# Minibinder design review: 4-coumaroyl-homoserine lactone synthase

The target was 4-coumaroyl-homoserine lactone synthase from Rhodopseudomonas palustris.

Target sequence: MQVHVIRRENRALYAGLLEKYFRIRHQIYVVERGWKELDRPDGREIDQFDTEDAVYLLGVDNDDIVAGMRMVPTTSPTLLSDVFPQLALAGPVRRPDAYELSRIFVVPRKRGEHGGPRAEAVIQAAAMEYGLSIGLSAFTIVLETWWLPRLVDQGWKAKPLGLPQDINGFSTTAVIVDVDDDAWVGICNRRSVPGPTLEWRGLEAIRRHSLPEFQVIS

Starting binder: SLKEELSKLSEKELIEYFKKMVLSVPPEVDDDPGKFGDPNSPAIKIRRAKVDALVKILKKLLY

Backbone model:
Amino acid sequence: MQVHVIRRENRALYAGLLEKYFRIRHQIYVVERGWKELDRPDGREIDQFDTEDAVYLLGVDNDDIVAGMRMVPTTSPTLLSDVFPQLALAGPVRRPDAYELSRIFVVPRKRGEHGGPRAEAVIQAAAMEYGLSIGLSAFTIVLETWWLPRLVDQGWKAKPLGLPQDINGFSTTAVIVDVDDDAWVGICNRRSVPGPTLEWRGLEAIRRHSLPEFQVIS
Amino acid sequence: SLKEELSKLSEKELIEYFKKMVLSVPPEVDDDPGKFGDPNSPAIKIRRAKVDALVKILKKLLY
């Protein structure tokens, strides 16, 4: 699975893939998860945070999207700032070096064990790879609370931004996670991700930093 | 009492208490590295239930 980086600067190269992506989001969040408030007449799932400033990480296998993640700069409106501000006791995070992660999915046929690193692990490792490569220091995430110890288990320094709240019947917490060498090396070693997975087509000028050296533990 | 002690904490101290409480739930010792992160694994389901139970206890102590 190669993870394609899609930003404002290269979106024109990915118009077809992005159309598929928004339809897959509809299948997952509207059809599968039942989030009817996200439904649209055109069969795509797009919300107010899918602006020109959004970054998409799309895992592709044999021309099929199998996993995805959205990133939004915290200097722009985010889920935390505009939908769930109650989750951050000190107010929303707004930093040039922090992005919010959302819409993290794996398509049903790629969930679970398939004889290699799990697609969920690859897409999360790709987030840290991206953050290191462009000089981010943090991600914010609104997630179900039970994810917090899982983030720590995979080598991430995760901290709650507030106390857990019931949102639509689920215990929900906002967290901030450090983007550092240990976070990327840790998830790759813990989840058996063999190394860098990002495709930077049309974005060579955007990459700013080298990745740390490591050896995959076998 | 624990409820009385928690009532004395600042918001930042309560967030730190919440973090420590949830992180006290250990990973399952028999988890296969190839099964790590399987949402349907018994180990993940047990850990999720333990976290949810701790959150319910915290809410009762705060209200």

All structures and binding effects here were computed, not measured, and may be mistaken.

## Step 1: P27Y/F36K

After P27Y/F36K, the binder was predicted to hold the target more loosely than the starting design did. In the binder's loop, Tyr27 added a hydrogen bond to target Arg191, but Lys36 traded the phenylalanine's contacts with target Asp153 and Arg191 for Gly112. Binder Asp38 also lost its salt bridge to target Arg118. The pair was dropped.

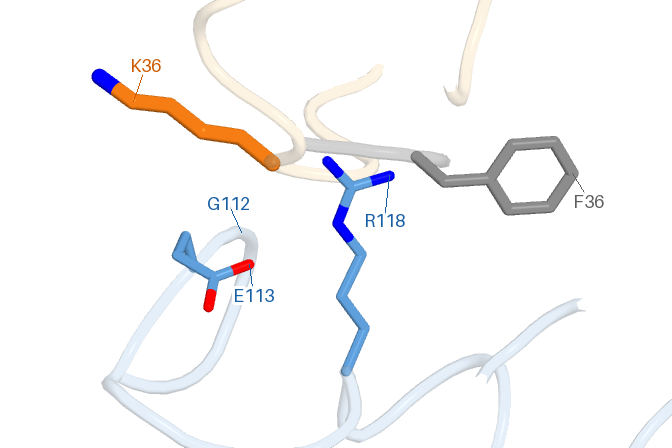
F36K near target Gly112, Glu113 and Arg118, old binder overlaid on the new pose, with the old side chain gray, the new orange and target residues blue. Only one of the repeated predictions is pictured each time, with dashes for its possible hydrogen bonds; a bond that most other predictions lack is treated as absent in the text.

## Step 2: E11F

The model indicated essentially unaltered binding for E11F. Glutamate and phenylalanine both rested against target Leu89 from the binder's second helix, suggesting that an aromatic ring had little to add there. Glu11 stayed.

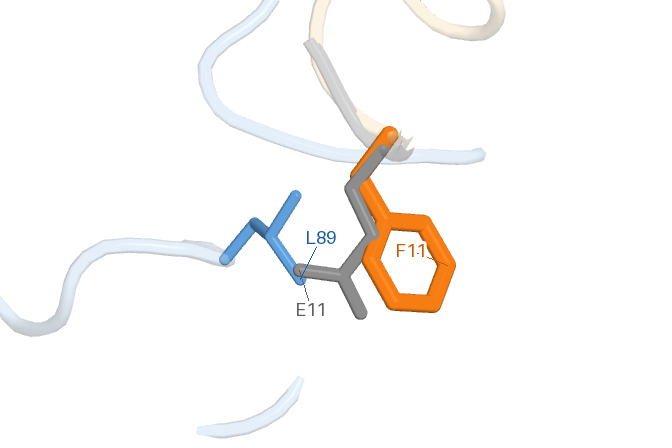
E11F beside target Leu89.

## Step 3: L14K/I44N

Relative to the starting design, L14K/I44N strengthened the predicted association. Binder position 14 grazed target Leu163 before and after, while Asn44, in the third helix, gave up most of the isoleucine's packing against target Trp146 and Arg150. These local changes did not explain the gain, although binder Tyr63 acquired a hydrogen bond to the backbone of target Pro164. This variant became the working design.

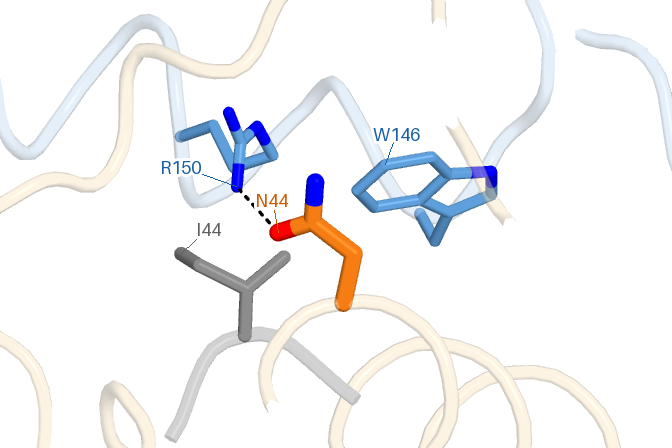
I44N beside target Trp146 and Arg150.

## Step 4: G37F

With G37F, the modelled binder held on more tightly than the working design did. The loop glycine had made no lasting contact, whereas Phe37 settled among target Ile104, Val106, Glu120, Ile123, Gln124 and Trp147. Burying a ring in this largely hydrophobic pocket probably supplied the gain. The substitution was carried forward.

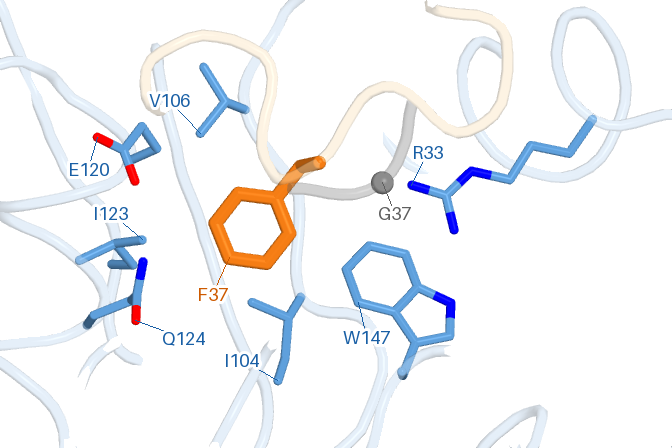
G37F among target Ile104, Val106, Ile123 and Trp147.

## Step 5: K14R/L23Y

The prediction for K14R/L23Y was impaired binding. Binder Arg14 only brushed target Leu163, against which the lysine now packed. Binder Tyr23 kept target Leu148 and Val152 and hydrogen-bonded to the Ala158 backbone, but lost Pro149. Poorer packing may have outweighed the new bond, and neither substitution was kept.

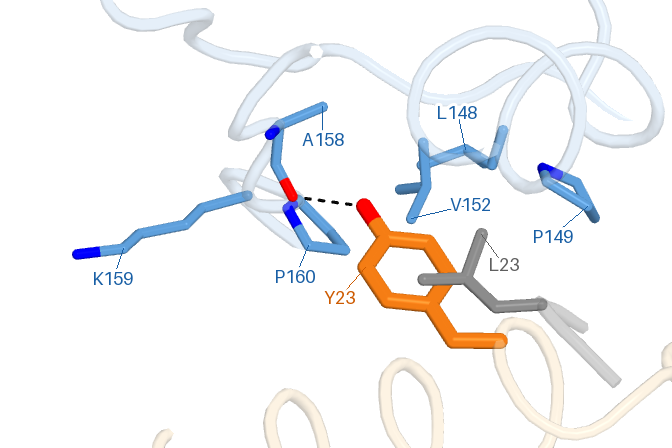
L23Y near target Leu148, Pro149, Val152 and Ala158.

## Step 6: E11V/R48F

Compared with the working design, E11V/R48F weakened the computed association. Binder Val11 still met target Leu89. Binder Phe48 preserved packing against target Trp146 and Phe170 but could not replace the arginine's salt bridge to Glu144. That loss was a plausible cause, though not tested alone. The pair was set aside.

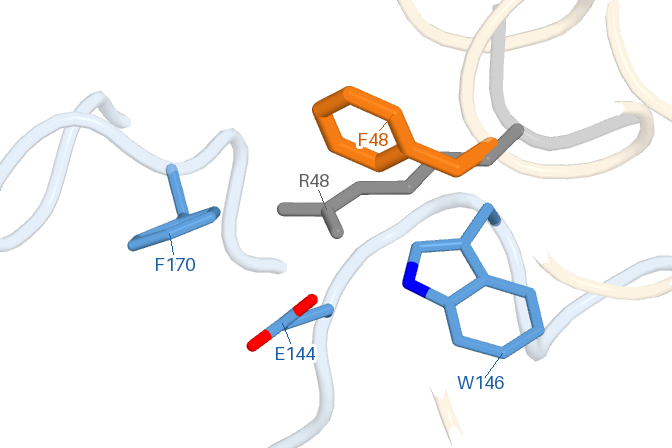
R48F with target Glu144, Trp146 and Phe170.

## Step 7: G34D

After G34D, the binder was expected to hold on about as tightly as the working design. The glycine's backbone hydrogen bond with target Gly112 gave way to an aspartate contact with target Pro108, apparently an even exchange. The working design was unchanged.

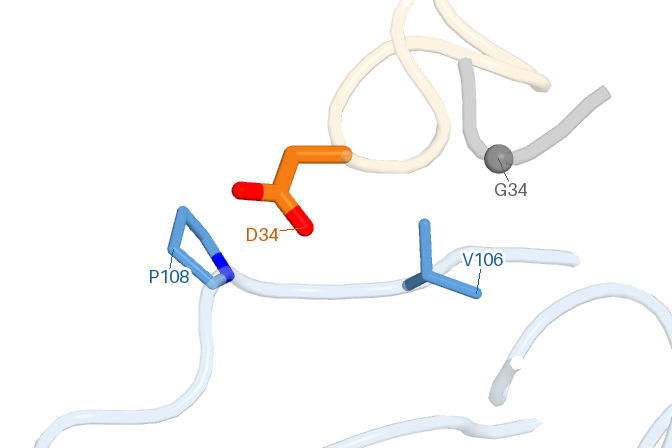
G34D near target Val106 and Pro108, old binder overlaid on the new pose.

## Step 8: P33H

Modelling of P33H showed impaired binding. Binder Pro33 had leaned on target Arg191, while the histidine made a backbone hydrogen bond with target Glu113. Neighbouring loop residues lost their links to target Arg118, Gly112 and Gln124, so proline's rigidity may have helped position them. Pro33 was retained.

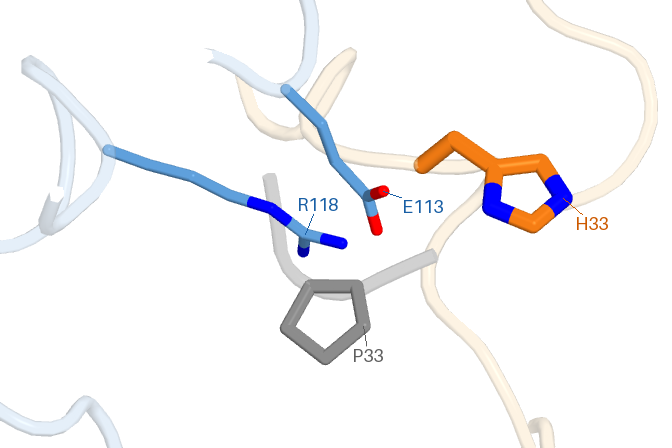
P33H near target Glu113 and Arg118, old binder overlaid on the new pose.

## Step 9: F37E/R47N

Against the working design, F37E/R47N weakened the predicted association. Binder Glu37 left the hydrophobic pocket for salt bridges with target Arg118 and Arg191, close to the like-charged Glu120. Binder Asn47 lost the arginine's bridge to target Asp153. Emptying the pocket seemed the likelier cost, and the variant was dropped.

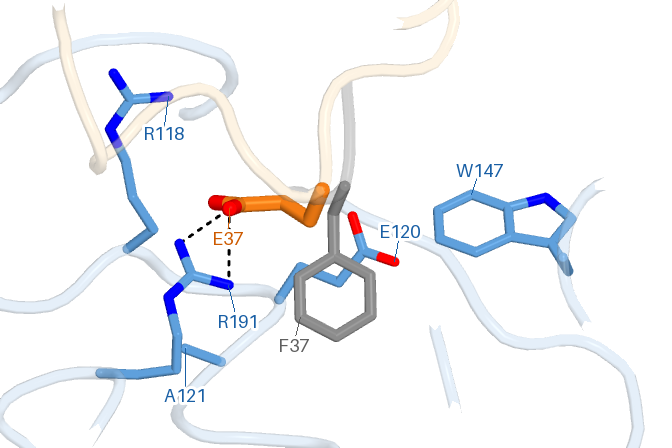
F37E near target Arg118, Glu120 and Arg191, old binder overlaid on the new pose.

## Step 10: D52E

With D52E, the computed hold on the target was about as tight as before. Binder Asp52 had scarcely reached target Ser171, and the longer glutamate approached the negative charge of target Glu144 without evident penalty. Asp52 stayed.

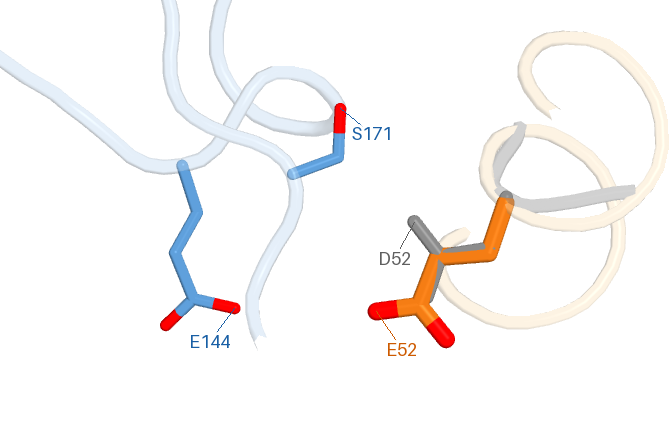
D52E near target Glu144 and Ser171.

## Step 11: K19Q/F37H

The model returned impaired binding for K19Q/F37H. Binder Gln19 kept the lysine's contacts with target Lys159 and Pro160. Binder His37 hydrogen-bonded to the backbone of target Ile104 and Phe105 but no longer packed against Val106, Ile123 or Trp147. A smaller, polar ring probably suited the pocket less well. Neither substitution was adopted.

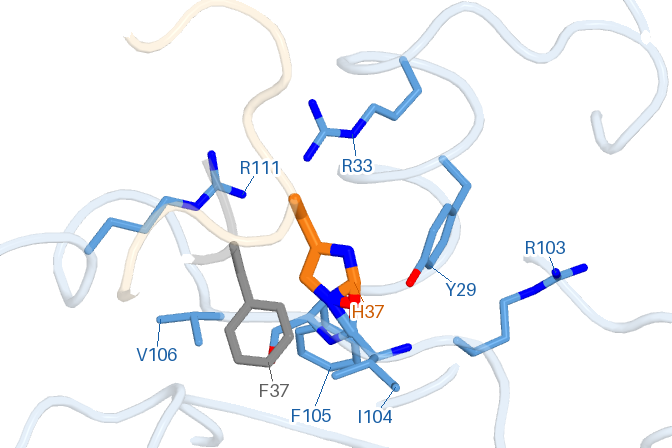
F37H near target Arg33, Ile104, Phe105 and Val106.

## Step 12: Y63I

Relative to the working design, Y63I did not appreciably alter the modelled association. The terminal tyrosine had touched target Leu163 and hydrogen-bonded to the Pro164 backbone, whereas isoleucine found no stable partner. Those contacts appeared dispensable, perhaps because binder Lys59 now met target Pro164. Tyr63 remained.

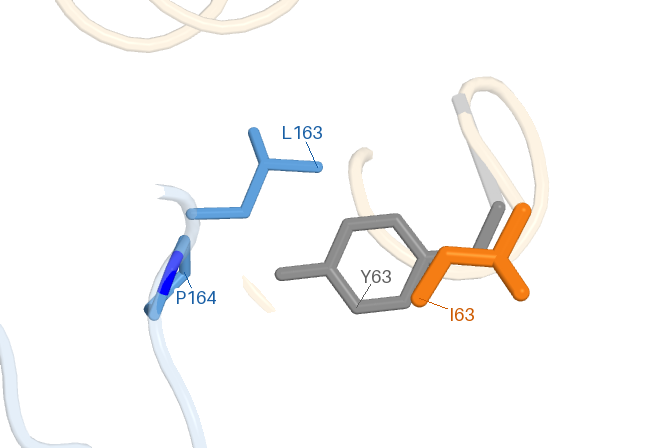
Y63I beside target Leu163 and Pro164.

## Step 13: K12E/G34D/R47N

After K12E/G34D/R47N, the binder was predicted to hold on more tightly than the working design did. Binder Glu12 packed against target Leu89, which the lysine had only skimmed. Binder Asp34 exchanged the backbone bond with target Gly112 for contact with Val106, a salt bridge to Arg118 and a hydrogen bond to the Ala119 backbone. Binder Asn47 lay against target Trp146, giving up the bridge to Asp153 but removing a positive charge from beside Arg150.

G34D alone had been neutral, and R47N had appeared in a poorer variant, so the gain could have depended on the combination. All three entered the working design.

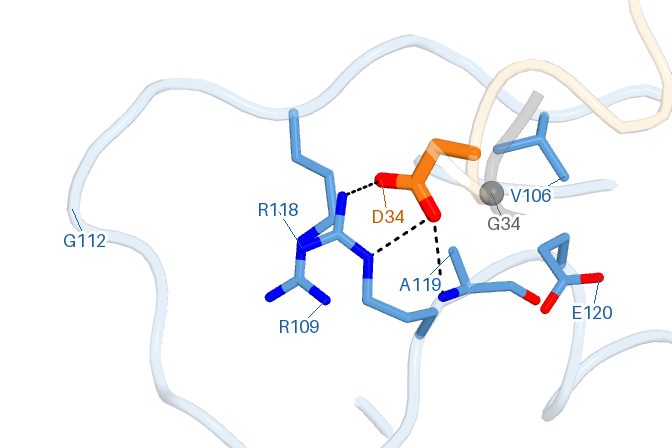
G34D with target Val106, Arg118 and Ala119.

## Step 14: P27V

Computed binding was essentially unaltered by P27V. Valine met the same target residues as proline, Pro149, Arg150 and Asp153, suggesting that either compact nonpolar side chain could serve. Pro27 was kept.

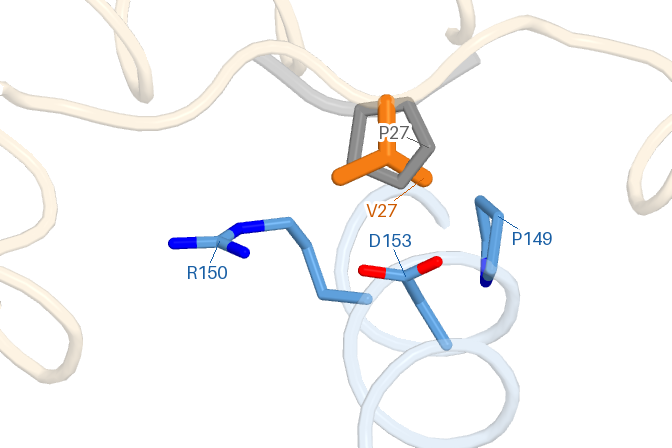
P27V against target Pro149, Arg150 and Asp153.

## Step 15: E11Q/P27I/P33D

Compared with the working design, E11Q/P27I/P33D left the predicted association much the same. Binder Gln11 stayed on target Leu89, and binder Ile27 kept target Pro149 and Arg150 but lost Asp153. Binder Asp33 gained a salt bridge to target Arg191, possibly offset by repulsion from Glu120. None was carried forward.

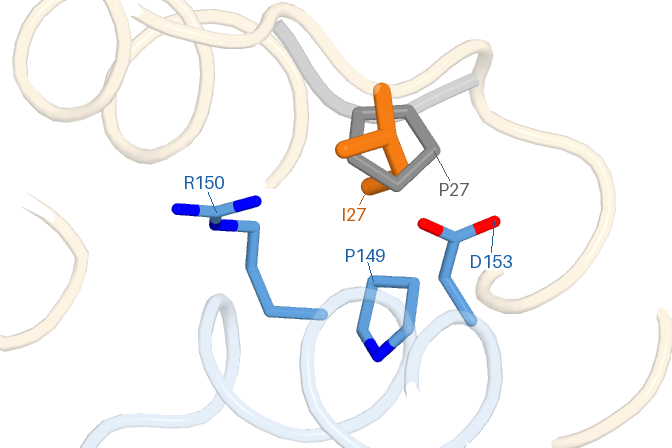
P27I near target Pro149, Arg150 and Asp153.

## Step 16: K19L/R48L

With K19L/R48L, the modelled binder held on more loosely than the working design. Binder Leu19 kept target Pro160 and swapped Lys159 for Leu148. Binder Leu48 still touched target Trp146 but lacked the bridge to Glu144. As in step 6, this pointed to the value of the arginine's charge without isolating it. The pair was dropped.

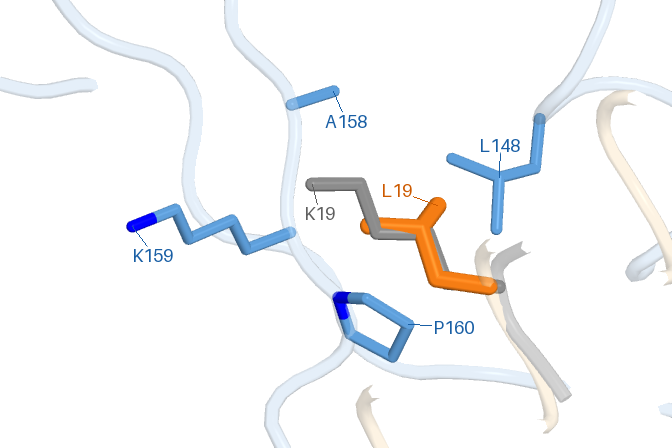
K19L near target Leu148, Lys159 and Pro160.

## Step 17: V22W/F37W/N44Y

The prediction for V22W/F37W/N44Y was severely impaired binding. Binder Trp22 added target Thr145 and Leu148 to the valine's Pro149 contact. Binder Trp37 kept only Trp147 of the target pocket and lay against Arg33 and Arg111. Binder Tyr44 traded target Trp146 and Arg150 for a hydrogen bond to Glu144. Tryptophan may have been too bulky for the pocket, but any of the three enlargements could have contributed. All were discarded.

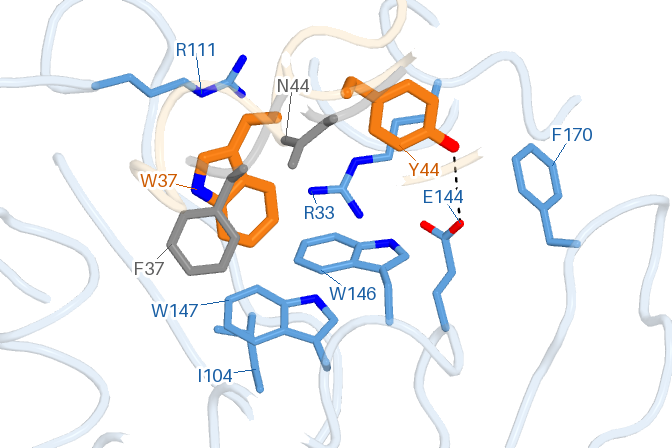
F37W/N44Y near target Arg33, Arg111, Glu144 and Trp147, old binder overlaid on the new pose.

## Step 18: K14L/E28K

Relative to the working design, K14L/E28K made little difference to the computed association. Binder Leu14 had less contact with target Leu163 than the lysine did. Binder position 28 hardly reached target Arg150 with either charge, which may explain why reversal was tolerated. Neither substitution was kept.

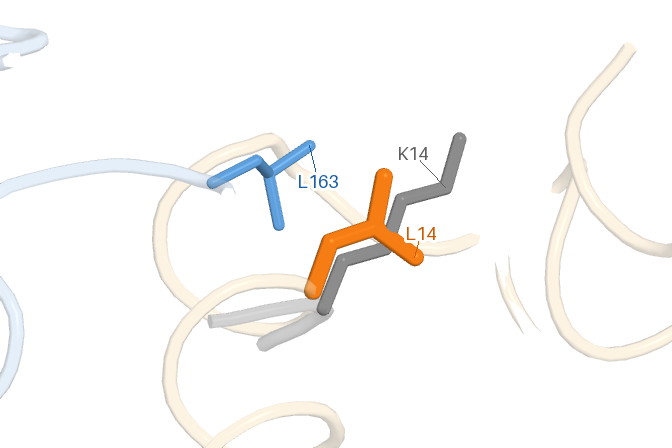
K14L beside target Leu163.

## Step 19: K19N/P33D

After K19N/P33D, the binder was expected to hold on about as tightly as the working design. Binder Asn19 kept target Pro160 but lost Lys159. Binder Asp33 formed salt bridges with target Arg118 and Arg191, yet sat near Glu120, while binder Asp34 lost its own bridge to target Arg118. These changes seemed to cancel, and the working design stood.

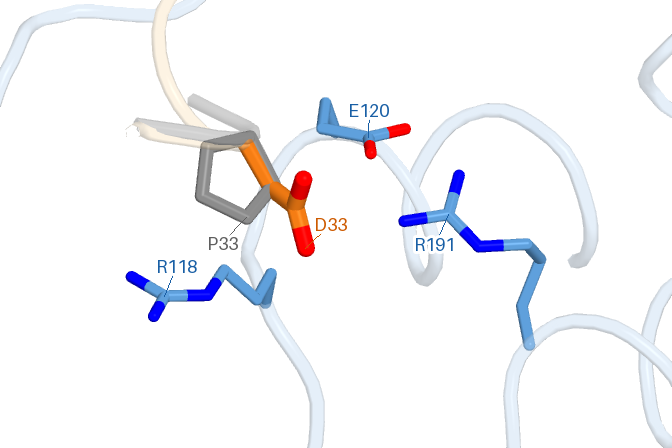
P33D with target Arg118, Glu120 and Arg191.

## The best design and what the predictions favored

The best design came from step 13 and carried K12E/L14K/G34D/G37F/I44N/R47N. Its predicted binding was far better than that of the start, with a confidently modelled interface.

Final binder: SLKEELSKLSEEEKIEYFKKMVLSVPPEVDDDPDKFFDPNSPANKINRAKVDALVKILKKLLY

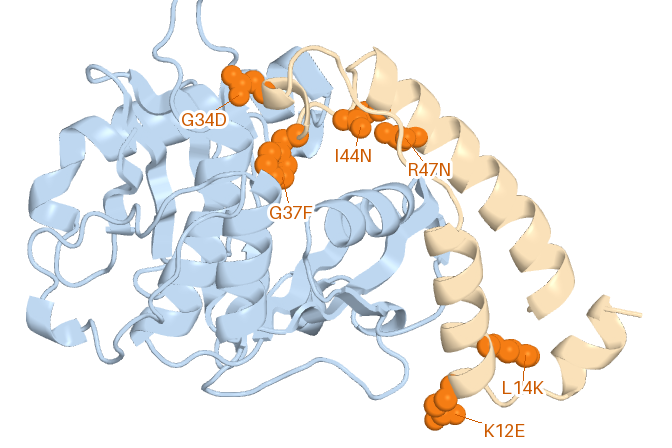
The final complex, with the target pale blue, the binder pale orange and side chains differing from the start as orange spheres.

The predictions most clearly favored phenylalanine at binder position 37, in the target pocket lined by Ile104, Val106, Ile123 and Trp147. In the same binder loop, they supported Phe36 against target Trp147 and Arg150, a small nonpolar residue at 27, and proline or aspartate over histidine at 33. Binder Asp34 beside target Arg118, and binder Asn44 and Asn47 on target Trp146, were favored only within combinations.

Along the binder helices, Ile15, Phe18, Val22, Leu23, Val51 and Val55 supplied hydrophobic packing, though only 22 and 23 were varied, and Arg48 paired with target Glu144. Binder positions 11, 28, 52 and 63 tolerated change.

The predictions disfavored variants with glutamate, histidine or tryptophan at binder position 37, lysine at 36, large aromatics at 22, 23 or 44, or a hydrophobic replacement for Arg48, although each came with other substitutions. Overall, they favored preserving well-fitted nonpolar packing and the bridge to target Glu144 over adding polar contacts at their expense.